# Designing a minibinder against Kushneria Cas2

A tryptophan sits in a strand of the CRISPR-associated protein Cas2 from Kushneria, at a site bordered by charged helices and loops. This target is paired here with a 75-residue helical minibinder. All structures are computed, and each effect on binding is a model's judgment of the interface rather than a measurement.

Target sequence: MPLNAYIVTCTVEPETRRFERIERELDRCVSWTALSSTTWLVATEQSAEQLMRQLRLHAENTEAVYVMGMADPMEGYGPQRINRWLNRHVPHGNVVPLRAVRGRDASLSTH

Starting binder: SLRARHRRQLREINDNHEQAVANVEFYRDQQLKKYAGASGEKLAEIHAYRERKLREVRAKHARKLAEFAEEVRRS

Folding the sequences together gives this model.
């Protein structure tokens, strides 16, 4: 079955046990990479609702969790770790926008 | 074909492993920046955490490879 690709972000404090539980849920997904300490790119067979429900179990009432789909068009600039992940999991993300963006492409995208 | 599908599946398992290792290294790098100039005790703690996470990542990879091998045998 095809995988869904999401951007996941939350306001749960890093270094808490709640945050560790969120990370463990993400680790159950097929693939993930960290964009920042509280934002991840995730590939999973789950729907956004299913994933959000699992993550929300670990968050307190005042903490936000978002699961957002990735769709065309997508433009990006970042390290090779992220770019390789996007090329693998986002159907149209590895065609033009990330490599073809002038001025950012060759000099800064390969960290 | 069945062989081509299995090759793709194996490649994906290995790519996911490489990504998981890179995520551990990203976290370690963030911690070293956050605690630049830290004591030897804190530095050892950062490295110990990295070692533990790598063991977990390797165990998951081994499990995925075993599941794949069983799938191939059944097909």
């Amino acid at each position: 079955m095809p995988l869904n690709a999401y951007i996941v972000t939350c306001t749960v404090e890093p270094e808490t046990r709640r945050f560790e539980r969120i990370e463990r849920e993400l680790d159950r997904c097929v693939s993930w990479t960290a964009l920042s300490s509280t934002t991840w790119l995730v590939a999973t067979e789950q729907s956004a609702e299913q994933l959000m429900r699992q993550l929300r179990l670990h968050a307190e009432n005042t903490e936000a969790v978002y699961v957002m789909g990735m769709a065309d068009p997508m433009e990006g600039y970042g390290p090779q770790r992220i770019n390789r992940w996007l090329n693998r999991h986002v159907p149209h993300g590895n065609v033009v926008p990330l490599r073809a963006v002038r001025g950012r492409d060759a000099s800064l995208s390969t960290h | 074909s069945l062989r081509a599908r299995h090759r793709r599946q194996l490649r994906e398992i290995n790519d996911n492993h490489e990504q998981a290792v890179a995520n551990v290294e990203f976290y370690r790098d963030q911690q070293l920046k956050k605690y630049a100039g830290a004591s030897g005790e804190k530095l050892a703690e950062i490295h110990a955490y990295r070692e533990r996470k790598l063991r977990e990542v390797r165990a998951k990879h081994a499990r995925k490879l075993a599941e794949f091998a069983e799938e191939v045998r059944r097909s």

Each round edits the parent, the best design so far. Edited positions always belong to the binder.

## Round 1: Q to P at position 19, N to V at position 23

In the first helix, Q19 hydrogen-bonds to target T33 and R88, and N23 to T33 and the backbone of W32 and A34. The predicted verdict is reduced binding. No reliable pose emerges. Proline may disrupt the helix, and valine's side chain cannot hydrogen-bond to the strand.

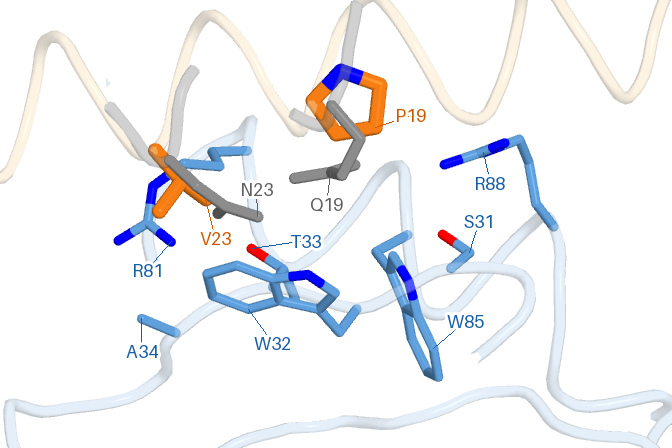
Edits at 19 and 23, overlaid on the parent's pose near target W32, T33, A34 and R88, with old side chains gray, new ones orange and target residues blue. In every panel, a dashed line is a polar contact in that particular model; a bond that most other predictions lack is treated as absent in the text.

## Round 2: Q to R at position 31

Q31 only grazes target E15. This variant is predicted to outperform the parent, and replaces it. R31 packs against E15, and a long, positive side chain probably suits that acidic loop. Binder Y27 also gains packing on target W32 and A34 and a hydrogen bond to W40.

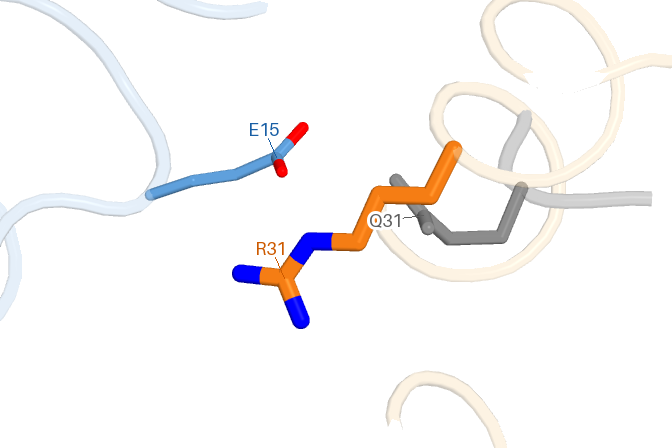
Q to R at position 31, with target E15.

## Round 3: Y to F at position 27, K to P at position 42, E to R at position 56

Y27 holds those new contacts, while in the second helix K42 brushes target E15 and E56 salt-bridges R24. The edits leave predicted affinity about the same, so the parent stays. F27 keeps the packing without the W40 bond, and P42 has no lasting contact. R56 pairs with target E20 and D27 but sits near positive R24, so gains and losses may cancel.

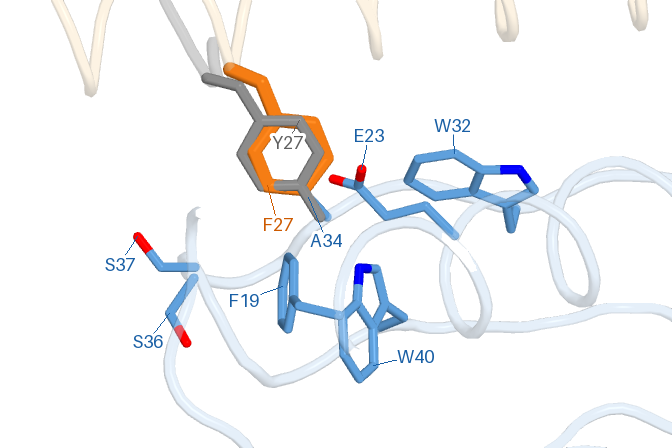
Y to F at position 27, with target W32, A34 and W40.

## Round 4: F to Q at position 26, Y to S at position 27

F26 rests on target A34, S36 and R81, beside Y27 on W32 and A34. Following these edits, modelled binding drops sharply. The variant has no dependable pose, plausibly because polar side chains cannot replace the rings' broad packing surface.

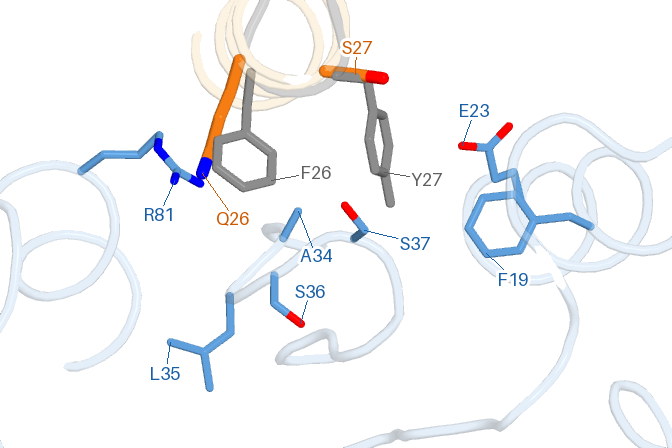
Edits at 26 and 27, overlaid on the parent's pose near target A34, S36 and R81.

## Round 5: F to I at position 26

This time only the ring against target A34, S36 and R81 changes. The edit lowers predicted affinity, and placement becomes uncertain. Isoleucine is hydrophobic too, which suggests that a flat shape matters here.

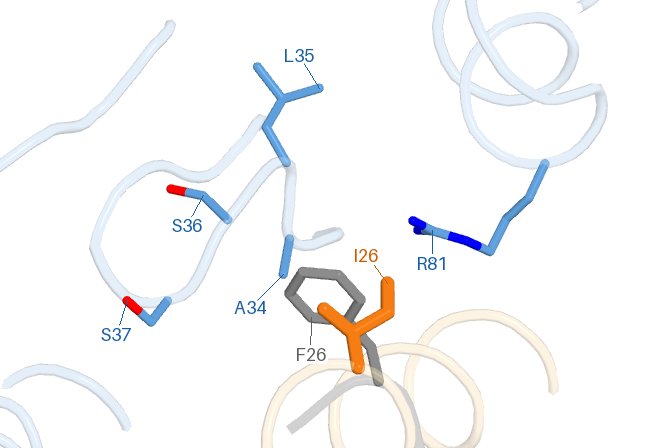
F to I at position 26, with target A34, S36 and R81.

## Round 6: E to R at position 18, Y to N at position 27

E18 skims target R84, and Y27 contacts W32, A34 and W40. Computed binding trails the parent's, with no trustworthy pose. Losing the ring could be responsible, as could placing a positive charge near R84.

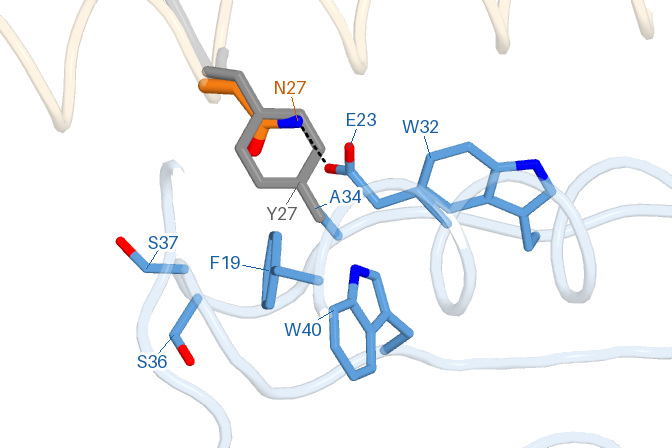
Y to N at position 27, with target W32, A34 and W40.

## Round 7: Q to D at position 19, F to Y at position 26

Q19 contacts target T33 and W85, and F26 covers A34, S36 and R81. The predicted verdict is improved binding, and both edits carry forward. D19 salt-bridges target R88 and hydrogen-bonds to S31. Y26 keeps a ring on A34 and S36 while bonding to the S37 backbone, and binder Y27 now reaches target F19. Either edit could explain the gain.

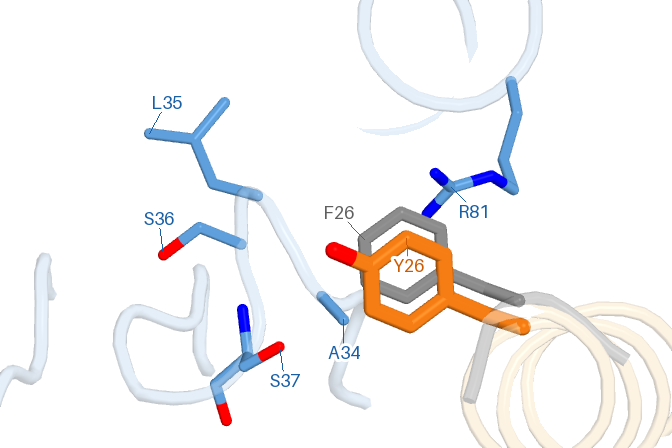
F to Y at position 26, with target A34, S36 and S37.

## Round 8: N to K at position 16, K to R at position 42, K to Q at position 60

N16 hydrogen-bonds to target R88 and the V30 backbone, K42 grazes E15, and K60 bonds to the D27 backbone. This binder is expected to underperform the parent. K16 reaches the target backbone at D27, C29 and V30, and R42 pairs with E15. These contacts apparently fail to offset losing the R88 bond and the contact at position 60.

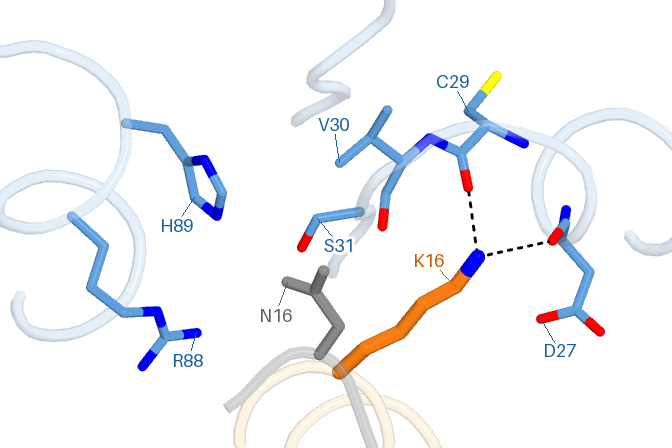
N to K at position 16, with target D27, C29, V30 and R88.

## Round 9: D to K at position 19, K to E at position 53

D19 engages target S31 and R88, while K53 lies near the like charge of R24. The edits compromise predicted affinity. The binder adopts a different pose, with K19 pairing with target E45 and E53 with R88. Reversing these charges seems to spoil the original alignment.

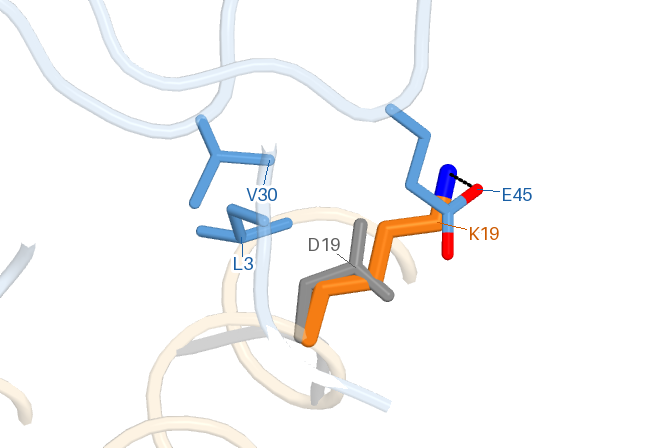
D to K at position 19, with target V30 and E45 and the old binder overlaid on the new pose.

## Round 10: K to Y at position 34, K to R at position 60

K34 salt-bridges target E15, and K60 bonds to the D27 backbone. After these edits, computed binding is greatly reduced. R60 adds a bond to the target's C29 backbone, but Y34 finds no stable partner and binder E56 loses target R24. The missing salt bridges may contribute.

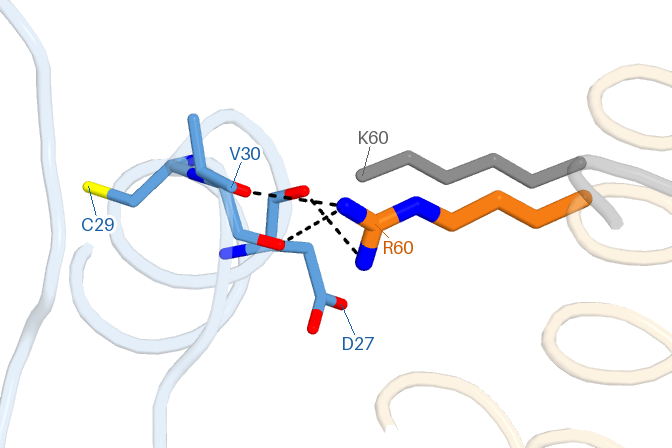
K to R at position 60, with target D27 and C29.

## Round 11: A to F at position 22, K to R at position 34

A22 touches target R81, and K34 pairs with E15. Together the edits raise predicted affinity, giving a new parent. F22 packs on R81, presumably covering more of it. R34 keeps the salt bridge and adds packing on E15, while binder R31 shifts to target E23. The edits' separate shares are unknown.

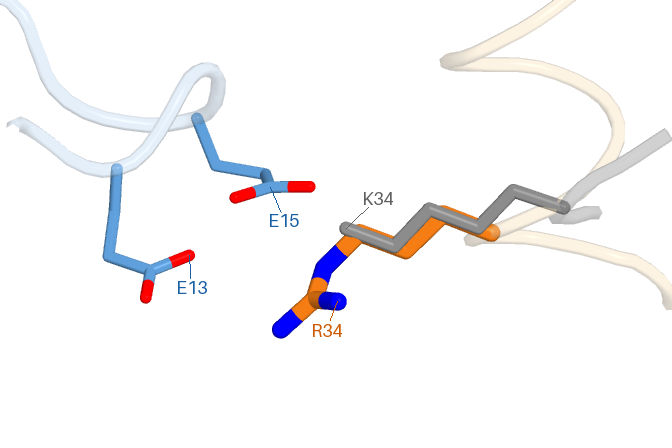
K to R at position 34, with target E13 and E15.

## Round 12: Q to K at position 30, R to M at position 34, Y to F at position 49

Q30 brushes target S37, R34 pairs with E15, and Y49 packs on E20 and hydrogen-bonds to E23. Modelled binding resembles that of the parent, which is retained. K30 makes no persistent contact and F49 stays on E20. M34 lies against target P14 and E15, so packing may partly substitute for charge there.

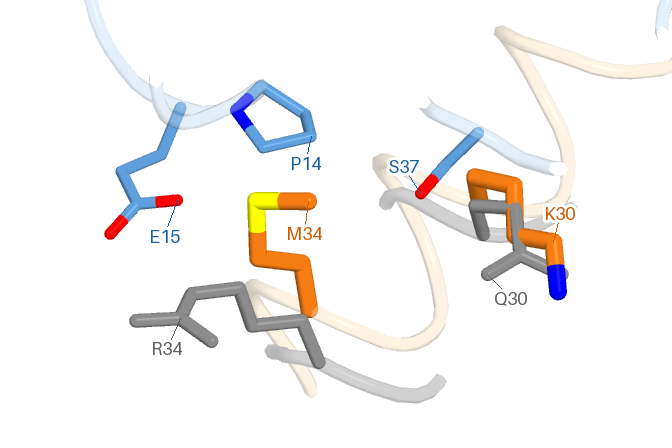
Edits at 30 and 34, with target P14, E15 and S37.

## Round 13: F to V at position 22, Y to F at position 26, E to Q at position 56

F22 rests on target R81, Y26 packs from A34 to S37 and bonds to the S37 backbone, and E56 pairs with R24. The predicted verdict is much weaker binding. V22 still touches R81 and F26 keeps A34 and S36, but Q56 disengages and binder Y27 loses target F19 and its S37 bond. Reduced packing and the lost salt bridge are both plausible causes.

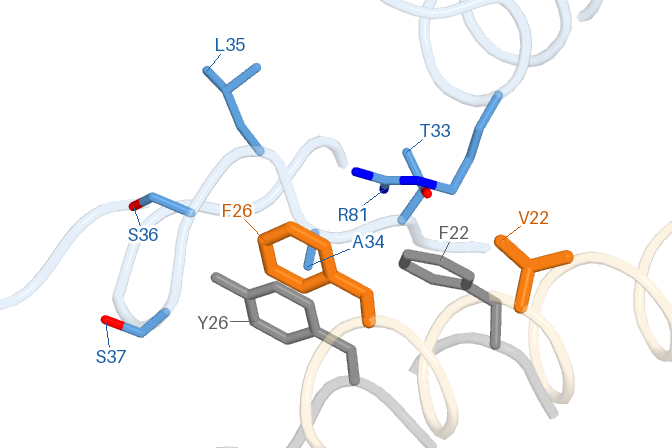
Edits at 22 and 26, with target A34, S36, S37 and R81.

## Round 14: D to L at position 15, Q to D at position 30

D15 packs against and salt-bridges target R88, while Q30 skims S37. This variant is predicted to fall far below the parent. L15 keeps only the packing, D30 remains marginal, and binder Y27 loses target F19 and W32. Binder E12 picks up R88, but that may be a poor substitute for an acid at 15.

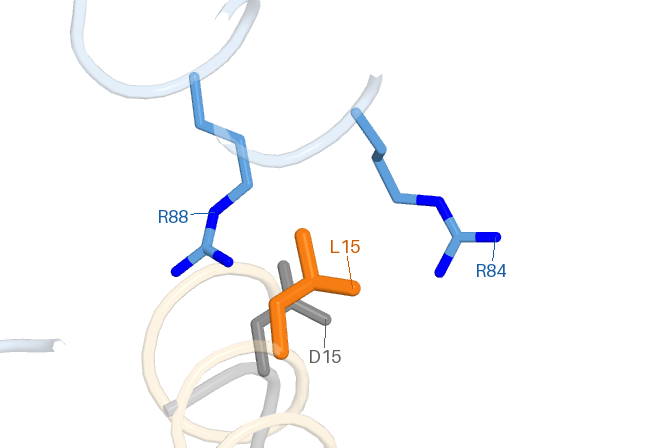
D to L at position 15, with target R84 and R88.

## Round 15: E to D at position 12, Y to F at position 26, Y to L at position 49

E12 has no regular partner, Y26 packs from target A34 to S37 and bonds to the S37 backbone, and Y49 contacts E20 and E23. The edits boost predicted affinity, and all carry forward. D12 grazes target R88, L49 leaves the interface, and F26 keeps the packing, so the hydroxyl at 26 appears dispensable. Binder R34 gains a salt bridge to target E13, but the contacts do not clearly explain the improvement.

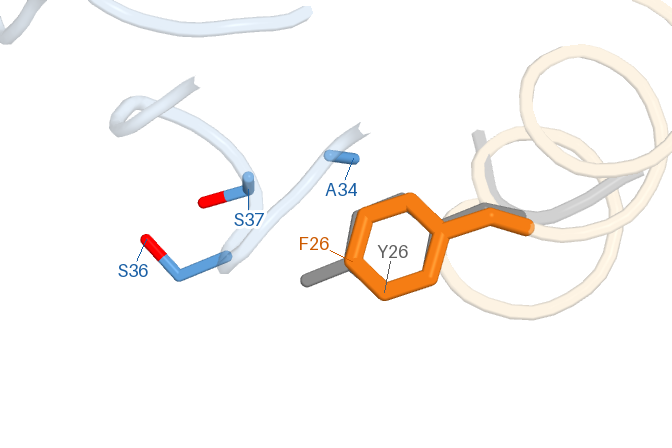
Y to F at position 26, with target A34, S36 and S37.

## Round 16: D to N at position 19, K to G at position 53

D19 packs on target T33 and pairs with R88, and K53 pairs with E23. With these edits, expected binding is reduced. N19 keeps the packing, but both salt bridges disappear. Glycine may also loosen the second helix.

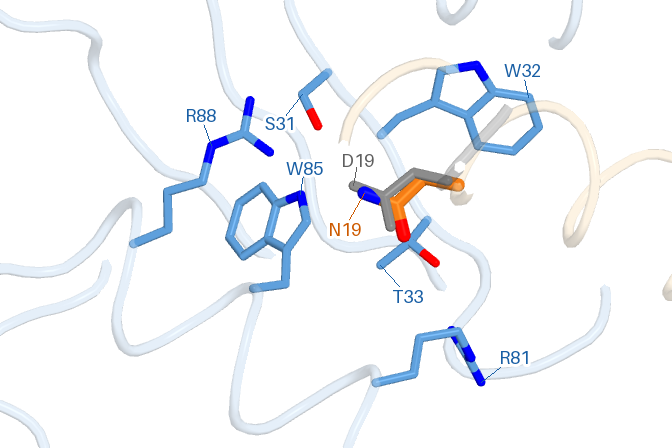
D to N at position 19, with target T33 and R88.

## Round 17: F to Q at position 22, Y to Q at position 27, R to Y at position 34

F22 rests on target R81, Y27 contacts F19, W32, S37 and W40, and R34 engages E13 and E15. This combination lowers computed affinity. Q22 stays on R81 and Y34 trades the E13 salt bridge for a hydrogen bond. Q27 keeps only W32, again suggesting that position 27 needs a ring.

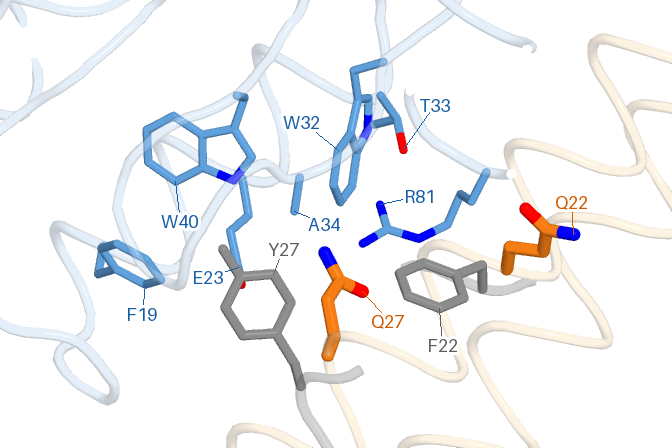
Edits at 22 and 27, with target F19, W32, W40 and R81.

## Round 18: F to M at position 26

F26 packs on target A34, S36 and S37. Predicted binding falls far short of the parent's. M26 loses S37, and binder N23 loses its packing and backbone bond to target W32. New salt bridges elsewhere do not compensate, suggesting that a rigid ring helps seat the helix on the strand.

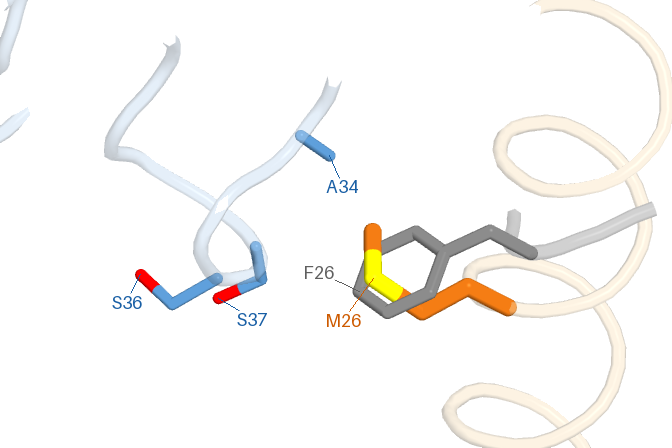
F to M at position 26, with target A34, S36 and S37.

## The final design

The best design comes from round 15. It has a confidently modelled interface and is predicted to bind far better than the start. It carries D12, D19, F22, R31, R34 and L49, with position 26 back at its original F.

Final binder: SLRARHRRQLRDINDNHEDAVFNVEFYRDQRLKRYAGASGEKLAEIHALRERKLREVRAKHARKLAEFAEEVRRS

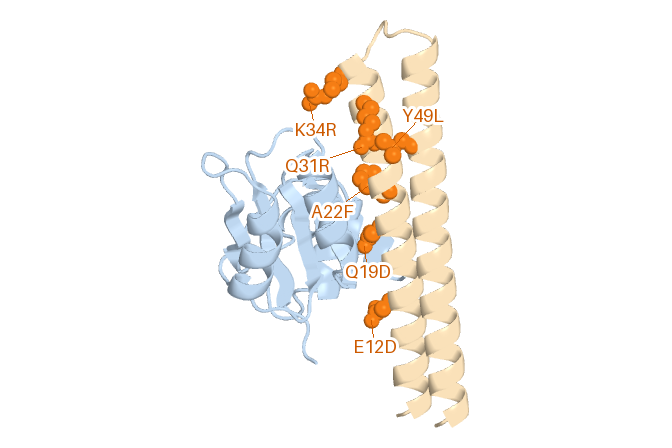
The final complex, with the target pale blue, the binder pale orange and side chains that differ from the start as orange spheres.

## What this target wants

The predictions favor aromatic rings at binder positions 26 and 27, covering target A34 to S37 and F19, W32 and W40. Either F or Y can serve. Evidence is clearest at 26, where I and M each weaken predicted binding on their own.

Other preferences rest mostly on combined edits. The predictions favor N16 and N23 bonding to the target's strand backbone, acids at 15 and 19 facing R88, and F22 against R81. Near the acidic loop at E13 and E15, they favor R31, which helps by itself, and R34, although M is tolerated there. On the second helix, K53, E56 and K60 meet target E23, R24 and D27.

The predictions argue against removing either ring, putting proline or lysine at 19, tyrosine at 34, or neutralizing the acids beside target R88.